A tryptophan stands out in the target's C-terminal strand, flanked by phenylalanine and leucine in a stretch rich in aromatic side chains. The target is a JAB1/MPN/MOV34 metalloenzyme domain-containing protein from a Thermoproteota archaeon, possibly just one domain of it, and the binder is a 73-residue minibinder.

Target sequence: MSLDEVLSIEIPKEQMESLLEESRKSSEEIEALLFGKFEGRRAVVTSVKMLKYSERSSSHFLINPFFLSKSLLEADEIGLELVGIFHSHPAPPRPSVLDLKFMELNPVVWVIADSTKMEVKAYFWLEAP

Starting binder: MIVSVDEDGSVTFDEPALDERMDPESREELLRILREILADPSLSPRERARRLMRALREFVGFAFEIPLRVVDQ

Computed backbone of the complex, before any changes:
């Protein structure tokens, strides 16, 4: 997948509600993989895969690399791509310092939720020219 | 650095990532330069963007906020 710039993301209501509900009730920050397709510069989410705590990685990786690889292969078999990553934390819906590090390494859409106010925003990483 | 665009078109700037990527002296100098560019009322939006990009060229990208739409299926 080669993307210069992604201009928007859309997520089905039921899946967004499920992500937000899990974020609200979880005592830990949650992560999810957002699968779908790019339609031009628009990311269209059709499937969400929430990560269990055991599928999260250490502080050096956001997501367990073996689990990520398996998930990407499974999605590819049914014609879906990773278009985004969902992340929640008990802070404003903006990338933390650690999130920015992961965004640089994983330049897909990042959907970030404030798990206390249930507010969500989306971001895309652009490298300086 | 995080660049956000509010509903009224305002642009905001946040530099939390810079602390991890630069030595302290370089980080302080870069932040000083960025603040001067952002505060300069004589710059057009295009010139401001060009100067910001030049200053950030070496080490930093942007987390750019994009529209998120929740849709019925």
């Amino acid at each position: 997948m080669s993307l210069d710039e992604v201009l928007s993301i859309e997520i089905p209501k039921e899946q967004m509600e499920s992500l937000l509900e899990e974020s609200r009730k979880s005592s830990e920050e949650i992560e999810a993989l957002l699968f779908g397709k790019f339609e031009g510069r628009r990311a269209v989410v059709t499937s969400v895969k929430m990560l269990k705590y055991s599928e999260r990685s250490s502080s050096h990786f956001l997501i367990n690399p073996f689990f990520l690889s398996k998930s990407l292969l499974e999605a590819d078999e049914i014609g879906l791509e990773l278009v985004g990553i969902f992340h929640s934390h008990p802070a404003p819906p903006r990338p933390s310092v650690l999130d920015l590090k992961f965004m640089e390494l994983n330049p897909v859409v990042w959907v970030i939720a404030d798990s206390t106010k249930m507010e969500v925003k989306a971001y895309f990483w652009l490298e300086a020219p | 650095m995080i660049v956000s665009v509010d509903e009224d078109g305002s642009v905001t700037f946040d530099e939390p990532a810079l602390d991890e990527r630069m030595d302290p002296e370089s980080r302080e100098e870069l932040l000083r330069i960025l603040r001067e560019i952002l505060a300069d009322p004589s710059l057009s939006p295009r010139e401001r963007a060009r100067r910001l990009m030049r200053a950030l060229r070496e080490f930093v990208g942007f987390a750019f906020e994009i529209p998120l739409r929740v849709v019925d299926q």

All structures here are predicted, and every effect on binding is computed from them rather than measured.

That tryptophan is the target's Trp125. Binder residues 62 to 66 run along its strand, making backbone hydrogen bonds to the target's Leu126, Phe124 and Ala122. Binder residues 67 to 71 then pair with a second target strand around Ile9 and Ile11.

## Candidate 1: L56A

As for L56A, the binder is predicted to bind about as well as before. Position 56 lies in the binder's third helix, and neither leucine nor alanine makes steady contact with the target, which probably explains the indifference. Binder Ala63 picks up packing against target Tyr123, but the starting design remains the running best.

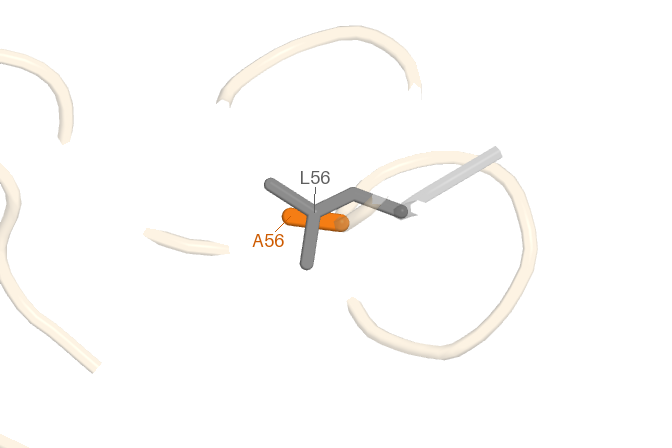
L56A with the old binder laid onto the new pose, the old side chain gray and the new one orange; target residues, blue in these close-ups, are too distant to be drawn. Only one of the repeated predictions is pictured each time, with dashes for its possible hydrogen bonds; a bond that most other predictions lack is treated as absent in the text.

## Candidate 2: V60I+F64W+P67Y

The V60I+F64W+P67Y variant is expected to bind the target about as well. In the binder's loop, Ile60 grazes target Leu126 and Ala128, where valine only brushed Ala128. Binder Trp64 repeats what phenylalanine did, bonding to the Phe124 backbone and resting against Leu126.

Binder Tyr67 keeps proline's backbone bond to target Ile9, adds one to Leu7 and packs against Ser8. Unlike proline, tyrosine has a backbone NH to donate. Meanwhile, binder Glu65 loses its packing with target Lys121. With no net gain, the set is dropped.

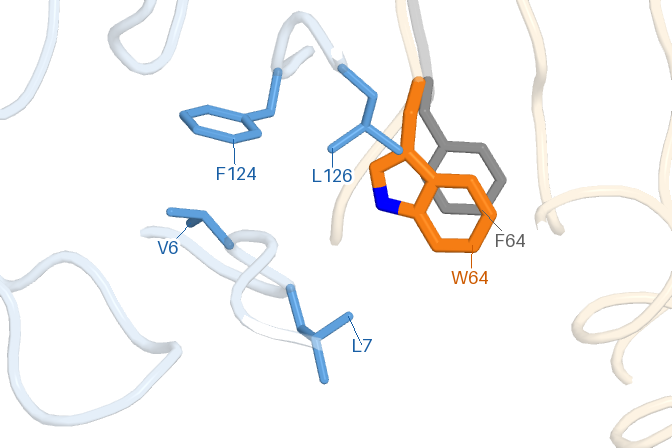
F64W beside target residues Val6, Leu7, Phe124 and Leu126.

## Candidate 3: I66K

Due to I66K, the modelled interaction is undermined. Binder Ile66 sits in the loop between the two pairing strands, nestled among target Leu7, Ser8, Val109, Ala122, Tyr123 and Phe124, with a backbone bond to Ala122. The lysine variant cannot be placed reliably on the target. The likely problem is the cost of burying a charge in this largely hydrophobic pocket, so isoleucine stays.

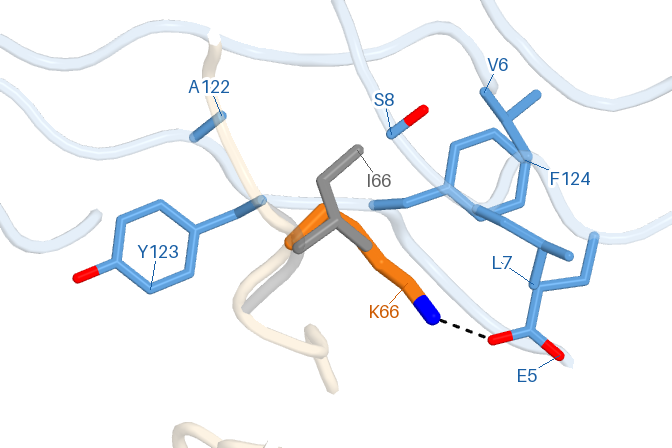
I66K with nearby target residues including Leu7, Ala122, Tyr123 and Phe124.

## Candidate 4: L56F+G61M+V71E

Once L56F+G61M+V71E is introduced, the predicted interaction weakens. In the running best, binder Leu56 has no stable target contact, Gly61 skims target residues Trp125 to Ala128, and Val71 packs against target Glu10 while bonding to the backbone of Ile11 and Lys13.

The variant gives no trustworthy pose. Placing a glutamate beside target Glu10 could cause repulsion, but either bulkier substitution might also be responsible. None is kept.

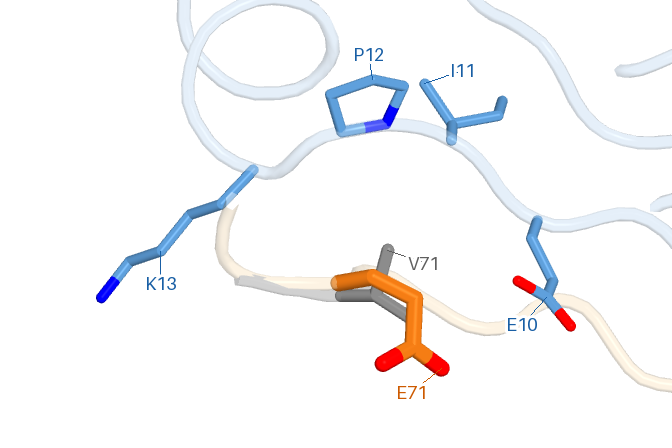
V71E next to target Glu10, Ile11, Pro12 and Lys13.

## Candidate 5: F62Y+I66M+R69H

The F62Y+I66M+R69H variant is computed to be a worse binder than the running best. It alters three residues along the paired backbone: Phe62, bonded to target Leu126; Ile66, in the pocket; and Arg69, which bonds to target Ile9 and Ile11 and forms a salt bridge with Glu10.

The variant's placement is uncertain, so its contacts cannot be read. A mostly neutral histidine would be a poor partner for Glu10, though the three effects cannot be separated. The running best is unchanged.

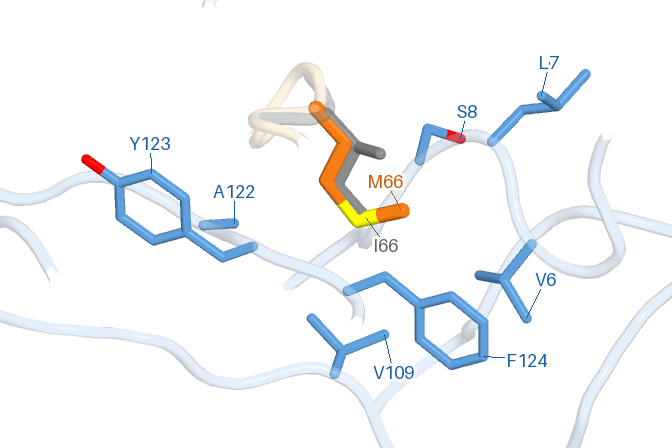
I66M among target residues including Leu7, Val109, Ala122 and Phe124.

## Candidate 6: L68Y

The prediction for L68Y places it level with the running best. Leu68, in the binder's fourth strand, touches a hydrophobic patch formed by target Ile9, Met16, Val111, Val120 and Ala122. Tyrosine retains only Met16 and Val120. Losing those contacts at no apparent cost suggests that filling this patch is not essential. Leucine stays for now.

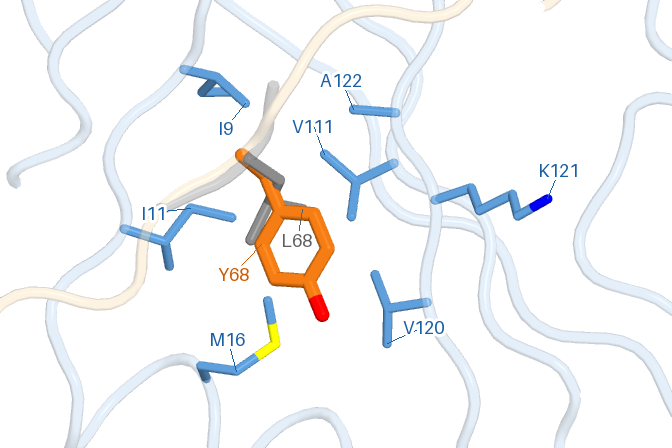
L68Y beside target residues including Ile9, Met16, Val111 and Val120.

## Candidate 7: I2V+F64L+L68H

As for I2V+F64L+L68H, the binder ends up binding better in the model. In the binder's first strand, Val2 keeps isoleucine's contacts with target Pro95 and Tyr123 but trades Leu100 for Arg94. Binder Leu64 preserves the backbone bond to Phe124 and the packing against Leu126. Binder His68 touches only Val120 of the hydrophobic patch.

Elsewhere, binder Arg57 now leans on target Leu126. The smaller side chain at 64 may make room for it, but no single substitution can take the credit. All three enter the new running best.

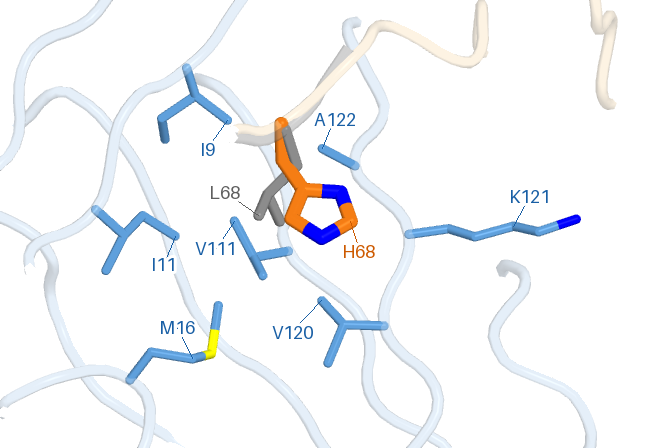
L68H with nearby target residues including Ile9, Met16, Val120 and Ala122.

## Candidate 8: F59Y

The F59Y variant is predicted to bind about as well as the running best. From the binder's third helix, either ring makes only glancing contact with target Ala128. The added hydroxyl apparently finds no partner on the target, and phenylalanine is retained.

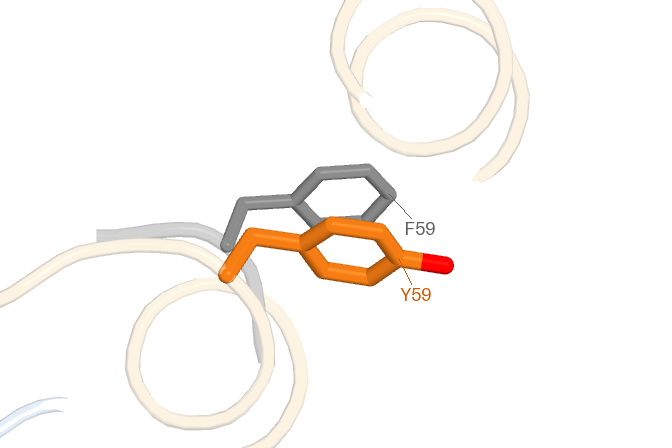
F59Y, with no target residue near enough to be drawn.

## Candidate 9: F62H

Due to F62H, the computed interaction is severely undermined. In the running best, Phe62 of the binder's third strand both bonds to the backbone of target Leu126 and packs against that residue. With histidine, no dependable binding arrangement emerges. A smaller, more polar ring plausibly makes a poor neighbour for leucine, and the substitution is discarded.

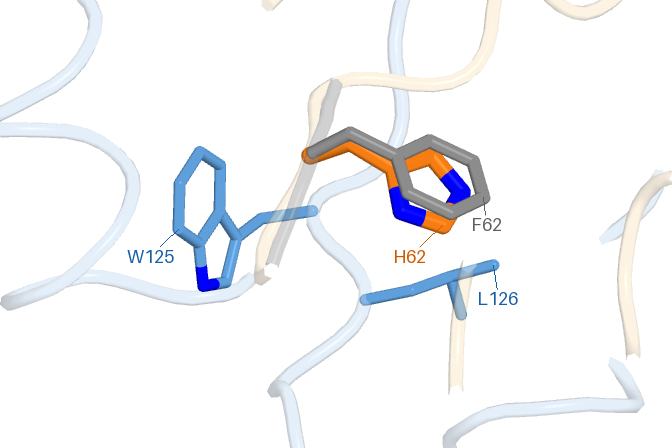
F62H beside target Trp125 and Leu126.

## Candidate 10: F62W

Once F62W is introduced, the predicted interaction weakens sharply. Tryptophan offers plenty of hydrophobic surface, yet the model again fails to settle on a pose, leaving no assurance that the contacts with target Leu126 survive. Taken with histidine, this suggests that binder position 62 depends on phenylalanine's particular size and nonpolar ring, perhaps partly to support the binder's own fold. Phe62 stays.

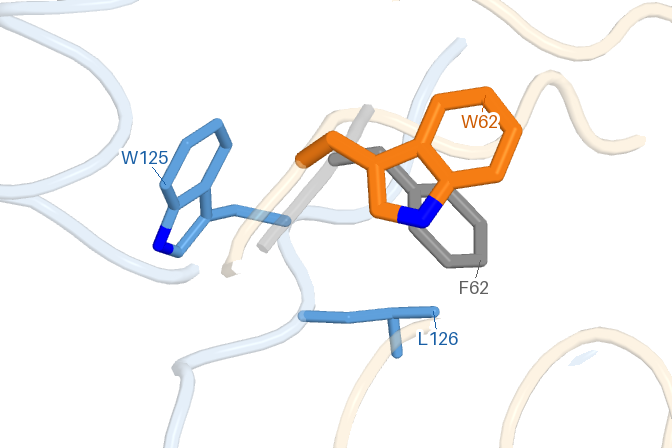
F62W beside target Trp125 and Leu126.

## Candidate 11: L64M

The L64M variant is expected to be a worse binder than the running best. Methionine keeps leucine's backbone bond to target Phe124 and its packing against Leu126, so the direct contacts do not explain the drop. The losses appear elsewhere: binder Arg57 leaves target Leu126, and binder Val2 leaves target Arg94. A subtle shift in how the binder sits is one possibility. Leu64 is retained.

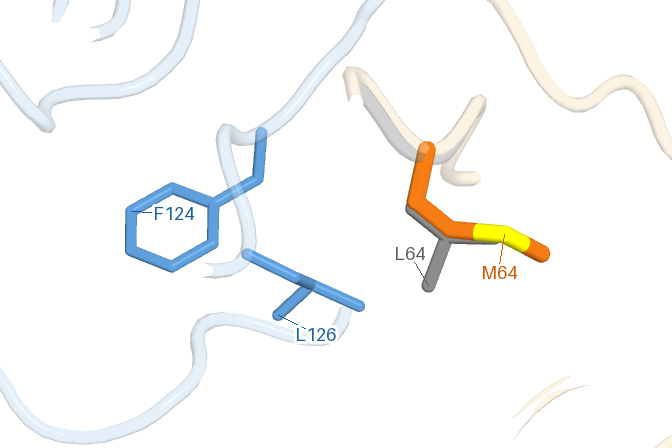
L64M near target Phe124 and Leu126.

## Candidate 12: F62Y+A63V+L64M

Modelling of F62Y+A63V+L64M places it far below the running best. These consecutive binder residues line the target's C-terminal strand, with Phe62 and Leu64 against Leu126 and Ala63 against Met103 and Tyr123. The variant has no convincing pose.

L64M is already unfavorable alone, and position 62 has proved sensitive. Valine might also crowd the space that alanine occupies, but that is not tested separately. The set is dropped.

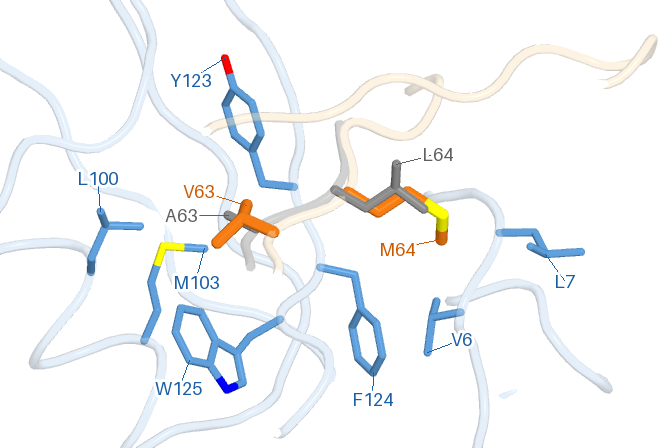
A63V and L64M with nearby target residues including Met103, Tyr123, Phe124 and Trp125.

## Candidate 13: I66L

As for I66L, predicted binding ends up about where it was. Leucine occupies much the same target pocket, swapping Ser8 for Val6 and keeping the backbone bond to Ala122. Binder Arg57 gains a hydrogen bond to the target's Glu127 backbone, while binder Asp14 loses its salt bridge with target Arg94.

Compared with lysine, this suggests the pocket accepts a branched hydrophobic side chain without insisting on one shape. Ile66 remains in the running best.

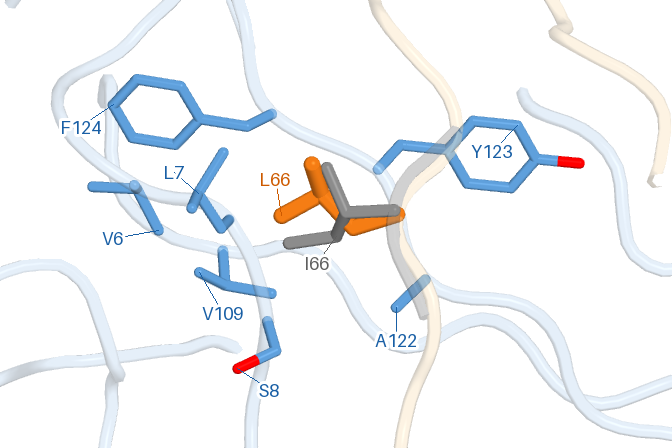
I66L among target residues including Val6, Leu7, Val109 and Phe124.

## Candidate 14: G61S

The G61S variant binds the target better, according to the prediction. Glycine in this binder loop only skims the target's C-terminal stretch. Serine packs against Trp125 and Glu127 and hydrogen-bonds to the backbone of Ala128. A small polar side chain seems well suited to securing this edge of the interface, and Ser61 joins the running best.

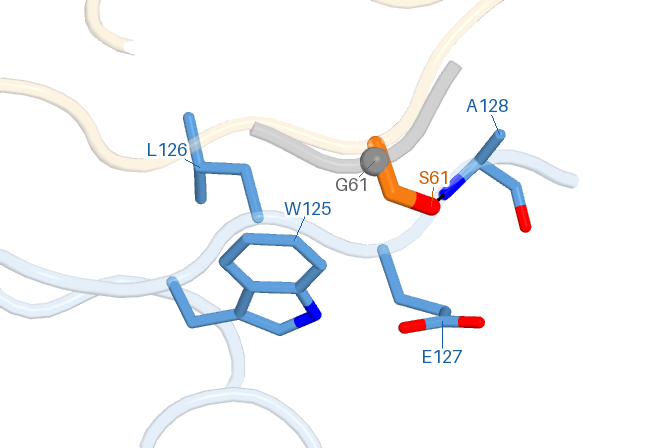
G61S alongside target Trp125, Leu126, Glu127 and Ala128.

## Candidate 15: R69E

Due to R69E, the modelled interaction is badly undermined. Binder Arg69 combines backbone bonds to target Ile9 and Ile11 with a salt bridge to Glu10. The glutamate variant cannot be positioned with any confidence. Reversing the charge probably turns attraction to Glu10 into repulsion, so arginine is kept.

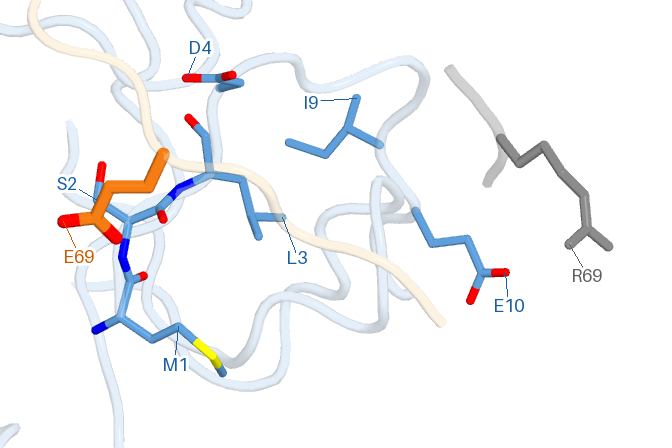
R69E laid onto the earlier design's pose, with target residues including Asp4, Ile9 and Glu10.

## Candidate 16: M53I

Once M53I is introduced, the predicted interaction strengthens. Met53, in the binder's third helix, has no lasting target contact, and isoleucine only just reaches target Leu126. Binder Arg57 gains a hydrogen bond to the target's Glu127 backbone and binder Ala63 now packs against Trp125, although the salt bridge from binder Asp14 to target Arg94 is lost.

The benefit may be indirect, with isoleucine adjusting how the helix and strand meet the target. The substitution is carried forward.

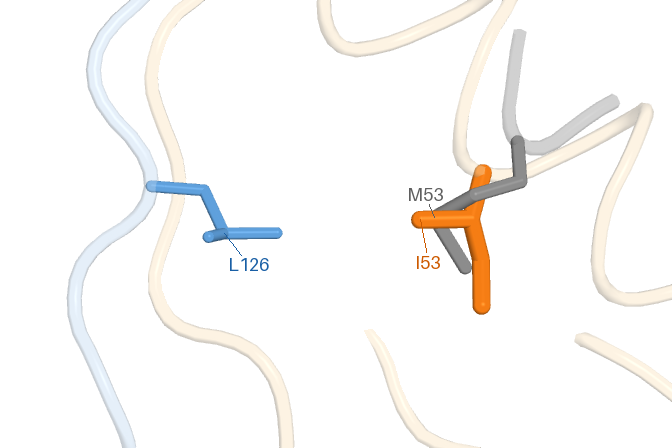
M53I near target Leu126.

## What this target wants

The best design overall carries I2V+M53I+G61S+F64L+L68H. It has a confidently modelled interface and is predicted to bind far better than the starting design.

Final binder: MVVSVDEDGSVTFDEPALDERMDPESREELLRILREILADPSLSPRERARRLIRALREFVSFALEIPHRVVDQ

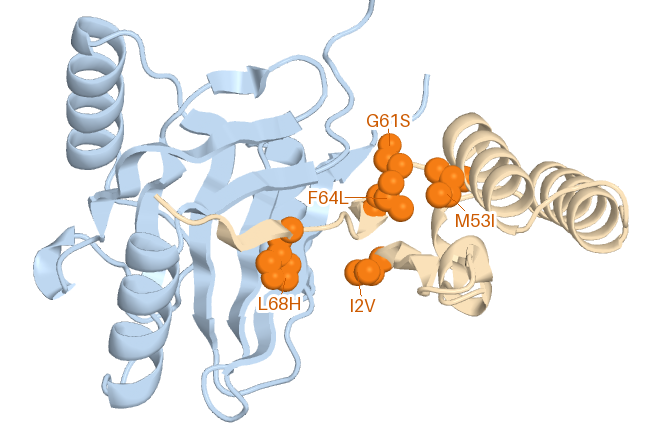
The whole final complex, with the target pale blue, the binder pale orange and side chains that differ from the start as orange spheres.

The predictions favor a binder that pairs its backbone with both target strands, through positions 62, 64 and 66 on one and 67, 69 and 71 on the other. Around target Leu126, they favor phenylalanine at binder position 62, leucine over methionine at 64, and isoleucine at 53, with Arg57 reaching in from the helix. The pocket by target Phe124 suits isoleucine or leucine at binder position 66. Polar contacts belong at the edges, with binder Ser61 bonding to the target's Ala128 backbone and binder Arg69 facing target Glu10.

Binder position 68 appears tolerant, and L56A and F59Y make little difference. The substitutions the predictions most clearly advise against are histidine or tryptophan at 62, lysine in the pocket at 66, and glutamate at 69.